Engineer: The target is a bacterial carrier domain-containing protein, or possibly one domain of it: MSADPTLVAGGNLGEVVRQIVADVLMVPVARVQPTTELVMELGAESIDFLDVVFRLEQALGKKIPLSRWGDFVKERLAGQDLASGITTDIVREFAEHEAAVP

The starting binder is a nanobody: QVQLVESGGGLVQTGGSLRLSCAASGRTFRLYAMGWFRQAPGKEREFVSSISTSGGSTFYANSVKGRFTISRDNAKNTVYLQMNSLKAEDTAVYYCAALFFPFLARDSASAYDYWGQGTQVTVSS

Predicted complex (target, then binder):
């Protein structure tokens, strides 16, 4: 374990997602932790998730159909309250899924 | 989980007015687009009206444009359907529905995630 911290880039999608969420919701990145509930704790609205997806498109350099965000949440959180279950990790999981798709 | 309960249905004369309400449970109402659908006996459920999460965009079936108005009060977790100039063909069970999808209220019933039990509206001459 000895990677130069200043050279860590691109491969830390979790940190990219944290920063995107913090910027969109206008909160300090310290308030955005993996299990933070974006709606219930940070007050995210539906338009904020639009902005998150748009910024993910920019970060990944590819188009992301907005319907895929909704479909991902519905499948990932099946059996749970769809809106209240959205954590930072759910967004990270979505970003990782989108990064892996052609 | 969002639970939806409709109220305000009843018997009304042709030309009359009625206001339906849909009360939503849970703390996430503001993240759902809301829709009203109706189903007459022997017919498929049909789209009536929908409203975006903020209330900034509304949509109406052609058969109700100019007569029905959808609105919402996110502080009270409630969506409304004001029905004016009612006609016999408006007789149906009216259902409230909620859709988690950040942008679009949809006019297809299959898109909606949660449904109420319905309230009967009967328009008689």

How does it sit on the target?

Analyst: It has no reliably defined placement. All structures and binding effects here come from evaluating computer-modelled interfaces, not from measurement. Numbering is sequential along each chain rather than by an antibody scheme.

Engineer: Does Y32R, in the binder's CDR1 loop, make it stick better?

Analyst: No, predicted binding gets worse. An aromatic ring gives way to a flexible, positive side chain, but neither design settles into a clear pose, so contacts cannot explain the loss.

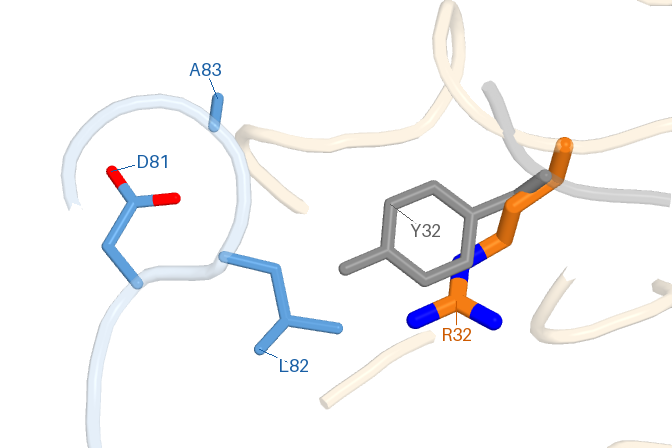
Y32R is shown with the old side chain gray, the new one orange, and target Asp81, Leu82 and Ala83 blue. These views use one predicted model apiece and draw its polar contacts as dashes; the text goes by what most predictions agree on, which may be fewer bonds.

Engineer: True or false: with F103N, in CDR3, the nanobody binds less well than the starting design.

Analyst: False; it is predicted to bind about as well. The placement stays uncertain with a small amide in place of the ring, and Phe103 is kept.

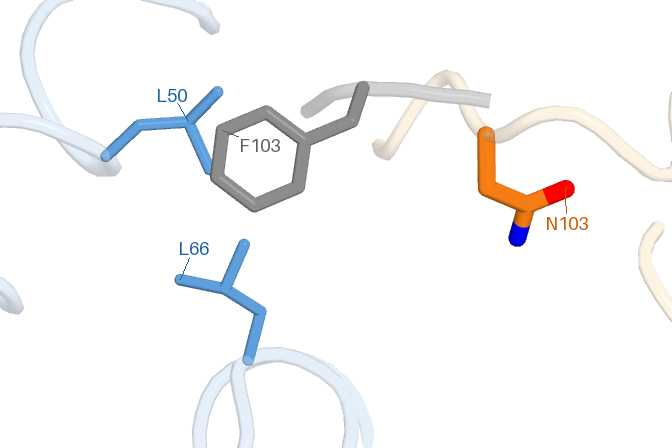
F103N is shown with target Leu50 and Leu66.

Engineer: Claim: the Y32K mutant is a better binder. Agree or disagree?

Analyst: Disagree; it is predicted to bind worse, again without a dependable pose. Since arginine also loses, the position may dislike positive charge or need something tyrosine supplies.

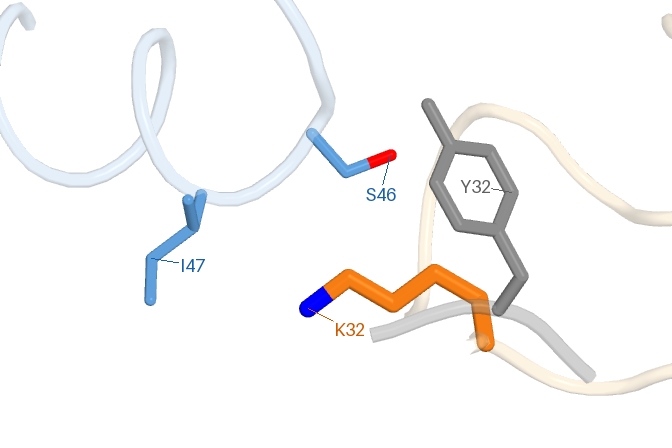
Y32K is shown with target Ser46 and Ile47, the old binder laid onto the new pose.

Engineer: Is the F103L mutant a poorer binder?

Analyst: No, a roughly equivalent one in the predictions. Leucine keeps the hydrophobic character without the ring, but leaves the placement unresolved and is not carried forward.

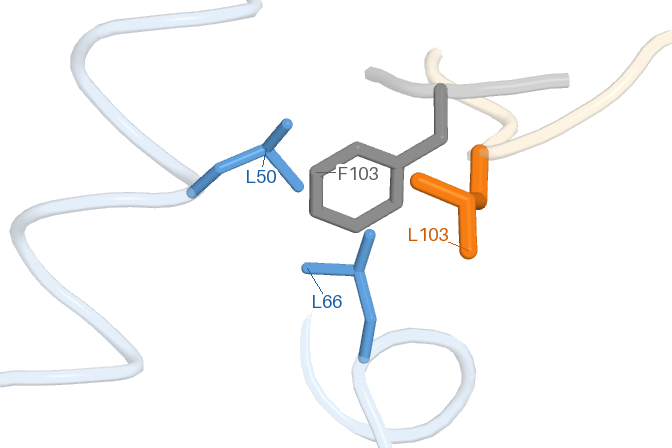
F103L is shown with target Leu50 and Leu66.

Engineer: Is binding lost with R27K, in CDR1?

Analyst: No, predicted binding is preserved. Lysine retains the positive charge and lies against target Met40, but that contact brings no clear advantage, so Arg27 stays.

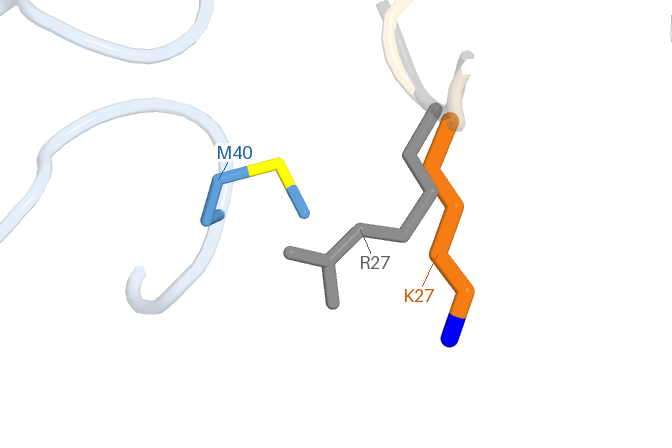
R27K is shown with target Met40.

Engineer: Does binding survive F100H, in CDR3, intact?

Analyst: No, it is predicted to weaken. Histidine's ring is smaller and more polar, so hydrophobicity may matter here, though there is no trustworthy pose to check that against.

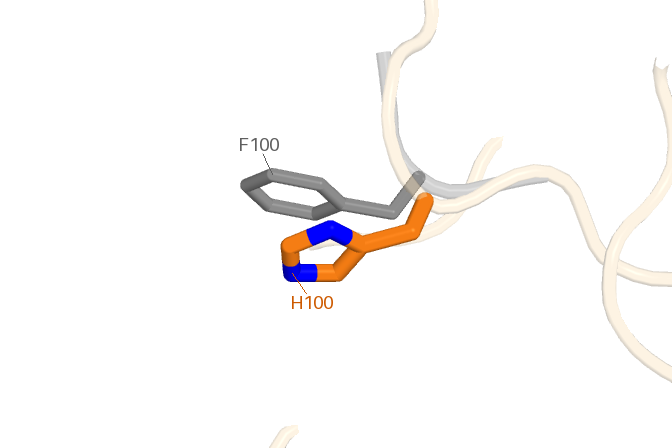
F100H is shown with the old binder laid onto the new pose and no target residue close enough to draw.

Engineer: Does F100Q make the binder stick better?

Analyst: No, predicted binding worsens. The pose is still undefined, but a second polar replacement losing here suggests a need for a hydrophobic side chain. The start remains the best design so far.

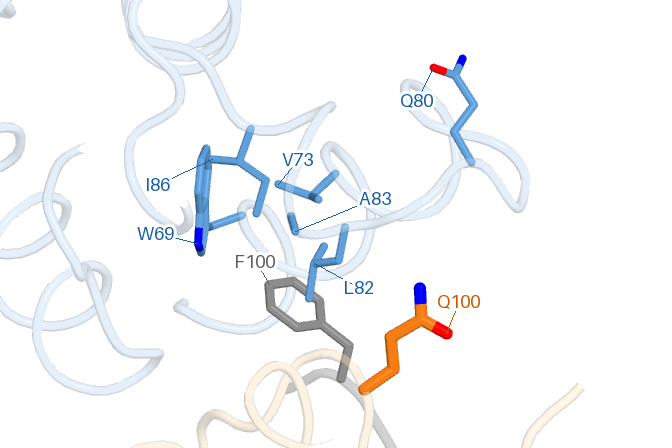
F100Q is shown with target Trp69, Val73, Gln80, Leu82, Ala83 and Ile86.

Engineer: True or false: with A105S, in CDR3, the nanobody no longer binds as well.

Analyst: False; it is predicted to bind far better, and Ser105 is carried forward. The binder now has a defined pose, yet the serine makes no consistent target contact. Its added hydroxyl might influence the loop's shape, but its contacts do not explain the gain.

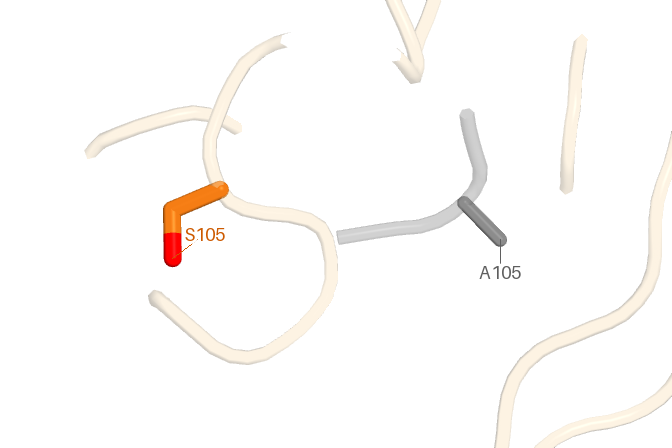
A105S is shown with the old binder laid onto the new pose and no target residue close enough to draw.

Engineer: Claim: adding L31A, in CDR1, improves on the best design so far. Agree or disagree?

Analyst: Agree, predicted binding is far better, and Ala31 is kept. Leu31 rests on target Ala83, whereas alanine only grazes target Val39, Met40 and Ala83. Nearby, binder Arg27 gains a salt bridge to target Glu37, and binder Thr28 meets target Met40. In CDR3, Phe101 trades target Ser46 and Phe49 for Lys74, and binder Leu104 leaves target Leu66. Removing bulk seems to let the loops reseat.

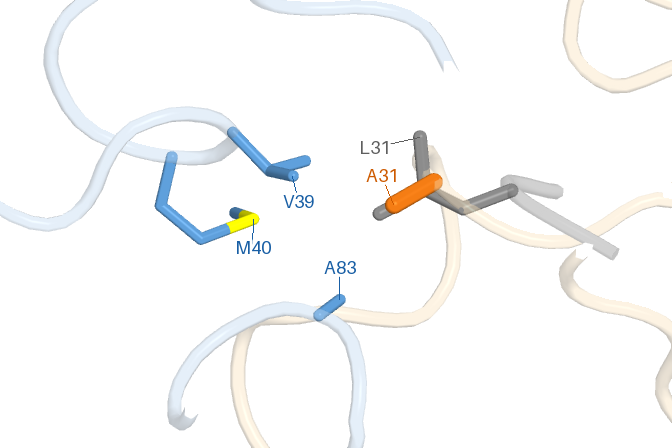
L31A is shown with target Val39, Met40 and Ala83.

Engineer: Is the R106L mutant a poorer binder than that design?

Analyst: No, it is predicted to be about equivalent. Neither side chain at this CDR3 position holds a contact with the target, which may be why removing the charge matters little. Arg106 stays.

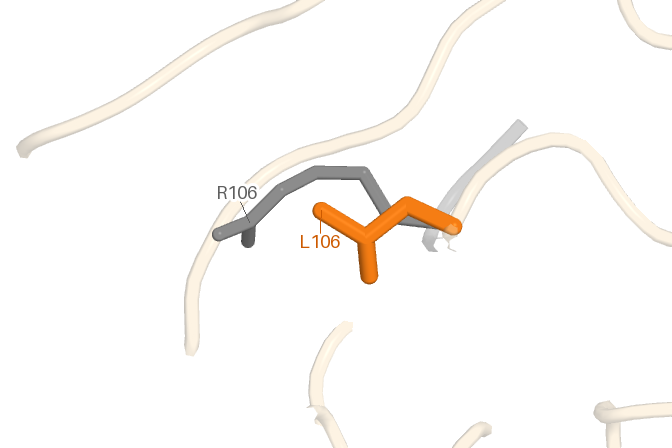
R106L is shown with no target residue close enough to draw.

Engineer: Is binding lost with R27T?

Analyst: Yes, predicted binding declines sharply. Arginine pairs with target Glu37, while the short, neutral threonine merely brushes target Met40. Losing the salt bridge is the likely cause. That fits the tolerance for positively charged lysine, although that comparison uses the starting design.

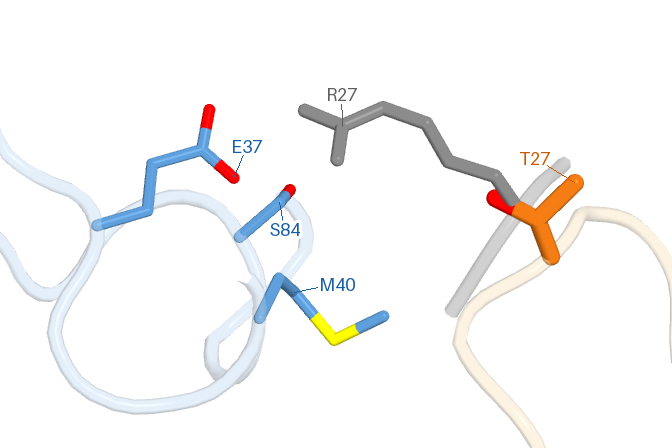
R27T is shown with target Glu37, Met40 and Ser84.

Engineer: Does binding survive F100M intact?

Analyst: Yes, essentially intact in the predictions. Phe100 nestles against target Val39, Leu82, Ala83 and Ile86. Methionine keeps all but Ile86, while binder Phe101 loses touch with target Lys74. A flexible hydrophobic chain apparently can stand in for the ring, but without a gain, Phe100 stays.

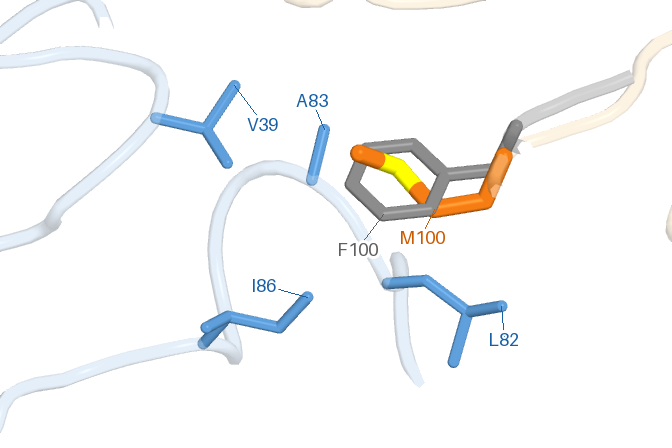
F100M is shown with target Val39, Leu82, Ala83 and Ile86.

Engineer: Does Y32L make the binder stick better?

Analyst: No, predicted binding is far worse. Tyr32 hydrogen-bonds to target Asp81 and the backbone of Leu82 and Ala83, and also leans on Ala83. With leucine, the binder no longer has a reliable pose. Leucine, arginine and lysine all lack tyrosine's hydroxyl on a rigid ring, which probably helps fix the placement.

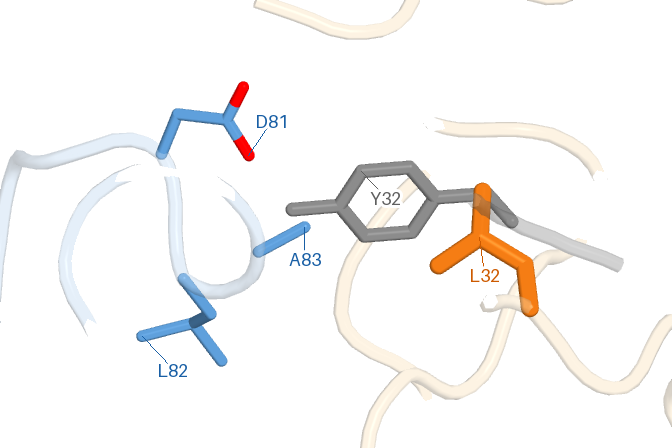
Y32L is shown with target Asp81, Leu82 and Ala83.

Engineer: True or false: with F103E, the nanobody binds less well than the best design so far.

Analyst: False; it is predicted to bind better, and Glu103 is carried forward. Phenylalanine lies against target Ser46 and Leu50. Glutamate instead hydrogen-bonds to Ser46, and binder Phe100 now packs against that serine too. A carboxylate is a good hydrogen-bond acceptor, which may explain the gain. Asparagine is also polar and brings none, but it is shorter, uncharged and judged in the unsettled starting design.

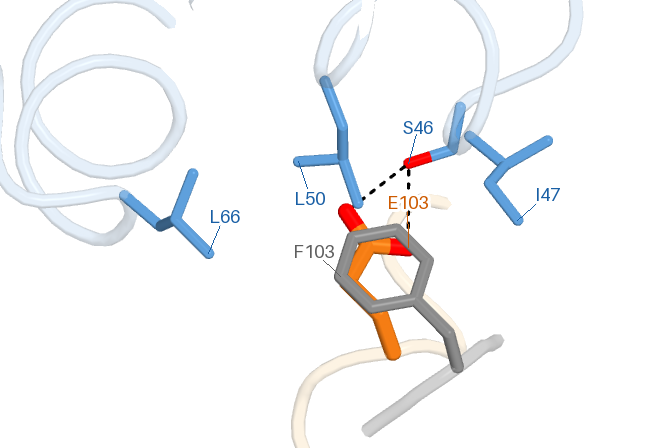
F103E is shown with target Ser46, Ile47, Leu50 and Leu66.

Engineer: Claim: adding F29Q, in CDR1, gives a better binder. Agree or disagree?

Analyst: Disagree; it is predicted to bind worse. Neither residue consistently touches the target, so the contacts offer no explanation. Phenylalanine may support the loop from within.

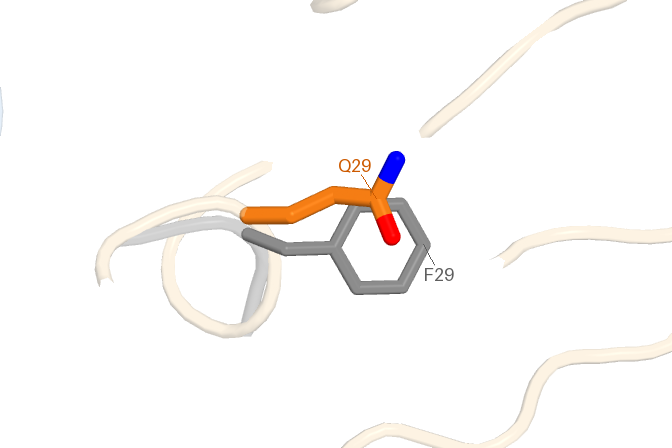
F29Q is shown with no target residue close enough to draw.

Engineer: Is the R30Y mutant, also in CDR1, a poorer binder?

Analyst: Yes, a poorer one by prediction. Tyrosine presses on target Met40, which arginine only skims. Binder Phe100, Phe101 and Glu103 also gain packing against target Phe49, Trp69 and Ser46, respectively. However, binder Arg27 loses its salt bridge to target Glu37, and Phe101 leaves target Lys74. Those losses appear to outweigh the added packing.

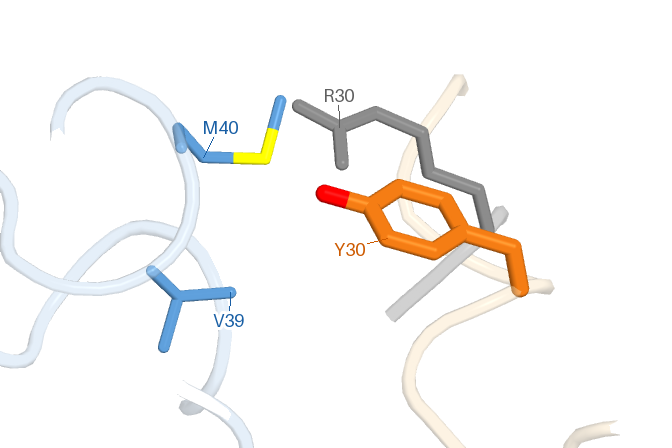
R30Y is shown with target Val39 and Met40.

Engineer: Is binding lost with T28D, in the same loop?

Analyst: Yes, predicted binding falls steeply. Thr28 fits against target Met40, Asp81 and Ala83 and hydrogen-bonds to Asp81. Aspartate keeps only the Met40 contact. It lacks threonine's hydroxyl donor and probably repels Asp81. New packing of binder Arg27 against target Met40, and of binder Glu103 against target Ser46 and Ile47, does not compensate.

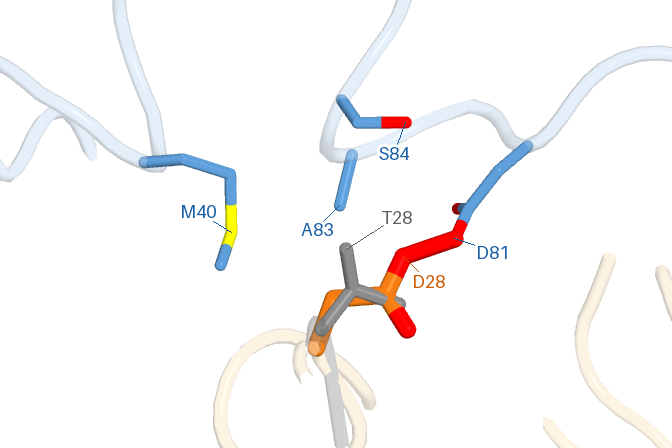
T28D is shown with target Met40, Asp81, Ala83 and Ser84.

Engineer: Does binding survive F100W intact?

Analyst: No, it is predicted to weaken. Tryptophan still touches target Ser46, Leu82 and Ile86 and adds Phe49, but gives up Val39, Ala83 and the backbone hydrogen bond to Ser46. Binder Phe101 shifts from target Gly70, Val73 and Lys74 to Ser46, Leu50 and Trp69. The larger ring seems too bulky for the space that phenylalanine or methionine fills.

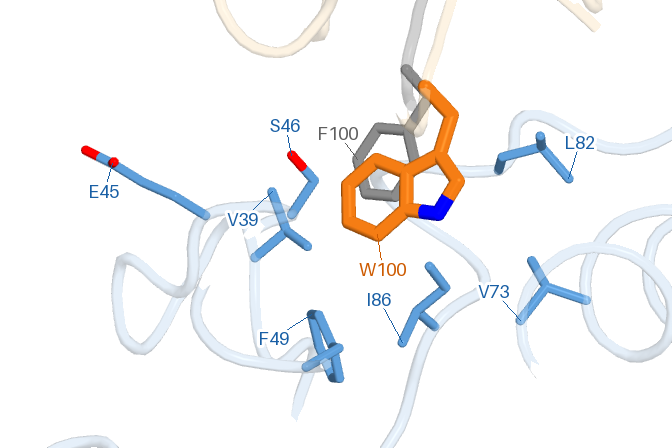
F100W is shown with target Val39, Glu45, Ser46, Phe49, Val73, Leu82 and Ile86.

Engineer: Which design is best overall?

Analyst: The one combining A105S, L31A and F103E, which has a confidently modelled interface and is predicted to bind far better than the start: QVQLVESGGGLVQTGGSLRLSCAASGRTFRAYAMGWFRQAPGKEREFVSSISTSGGSTFYANSVKGRFTISRDNAKNTVYLQMNSLKAEDTAVYYCAALFFPELSRDSASAYDYWGQGTQVTVSS

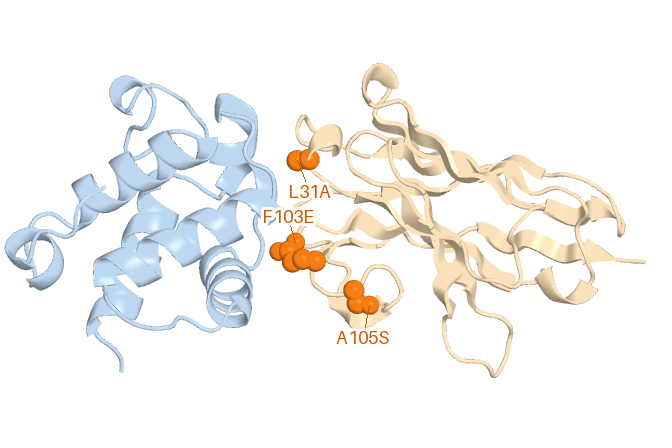
The final complex is shown with the target pale blue, the binder pale orange and the side chains that differ from the start as orange spheres.

Engineer: What does this target want from a binder?

Analyst: In CDR1, the predictions favor a long, positive side chain at 27 to pair with target Glu37, and the hydroxyl-bearing Thr28 and Tyr32 to hydrogen-bond to target Asp81. They also favor small alanine over leucine at 31.

In CDR3, they favor phenylalanine or methionine at 100 for the hydrophobic patch around target Val39, Leu82 and Ala83, and glutamate at 103 for target Ser46. Binder Phe101 covers target Gly70, Val73 and Lys74, binder Asp113 forms a salt bridge with target Lys74 and touches Leu82, and binder Tyr114 hydrogen-bonds to the target backbone at Gln80 and Leu82, though no replacement tests these positions. Binder Ser105 and Phe29 are favored even without lasting target contacts.

The predictions argue against a negative charge at binder position 28, polar or oversized residues at 100, replacing Tyr32, and extra packing that comes at the cost of Arg27's salt bridge.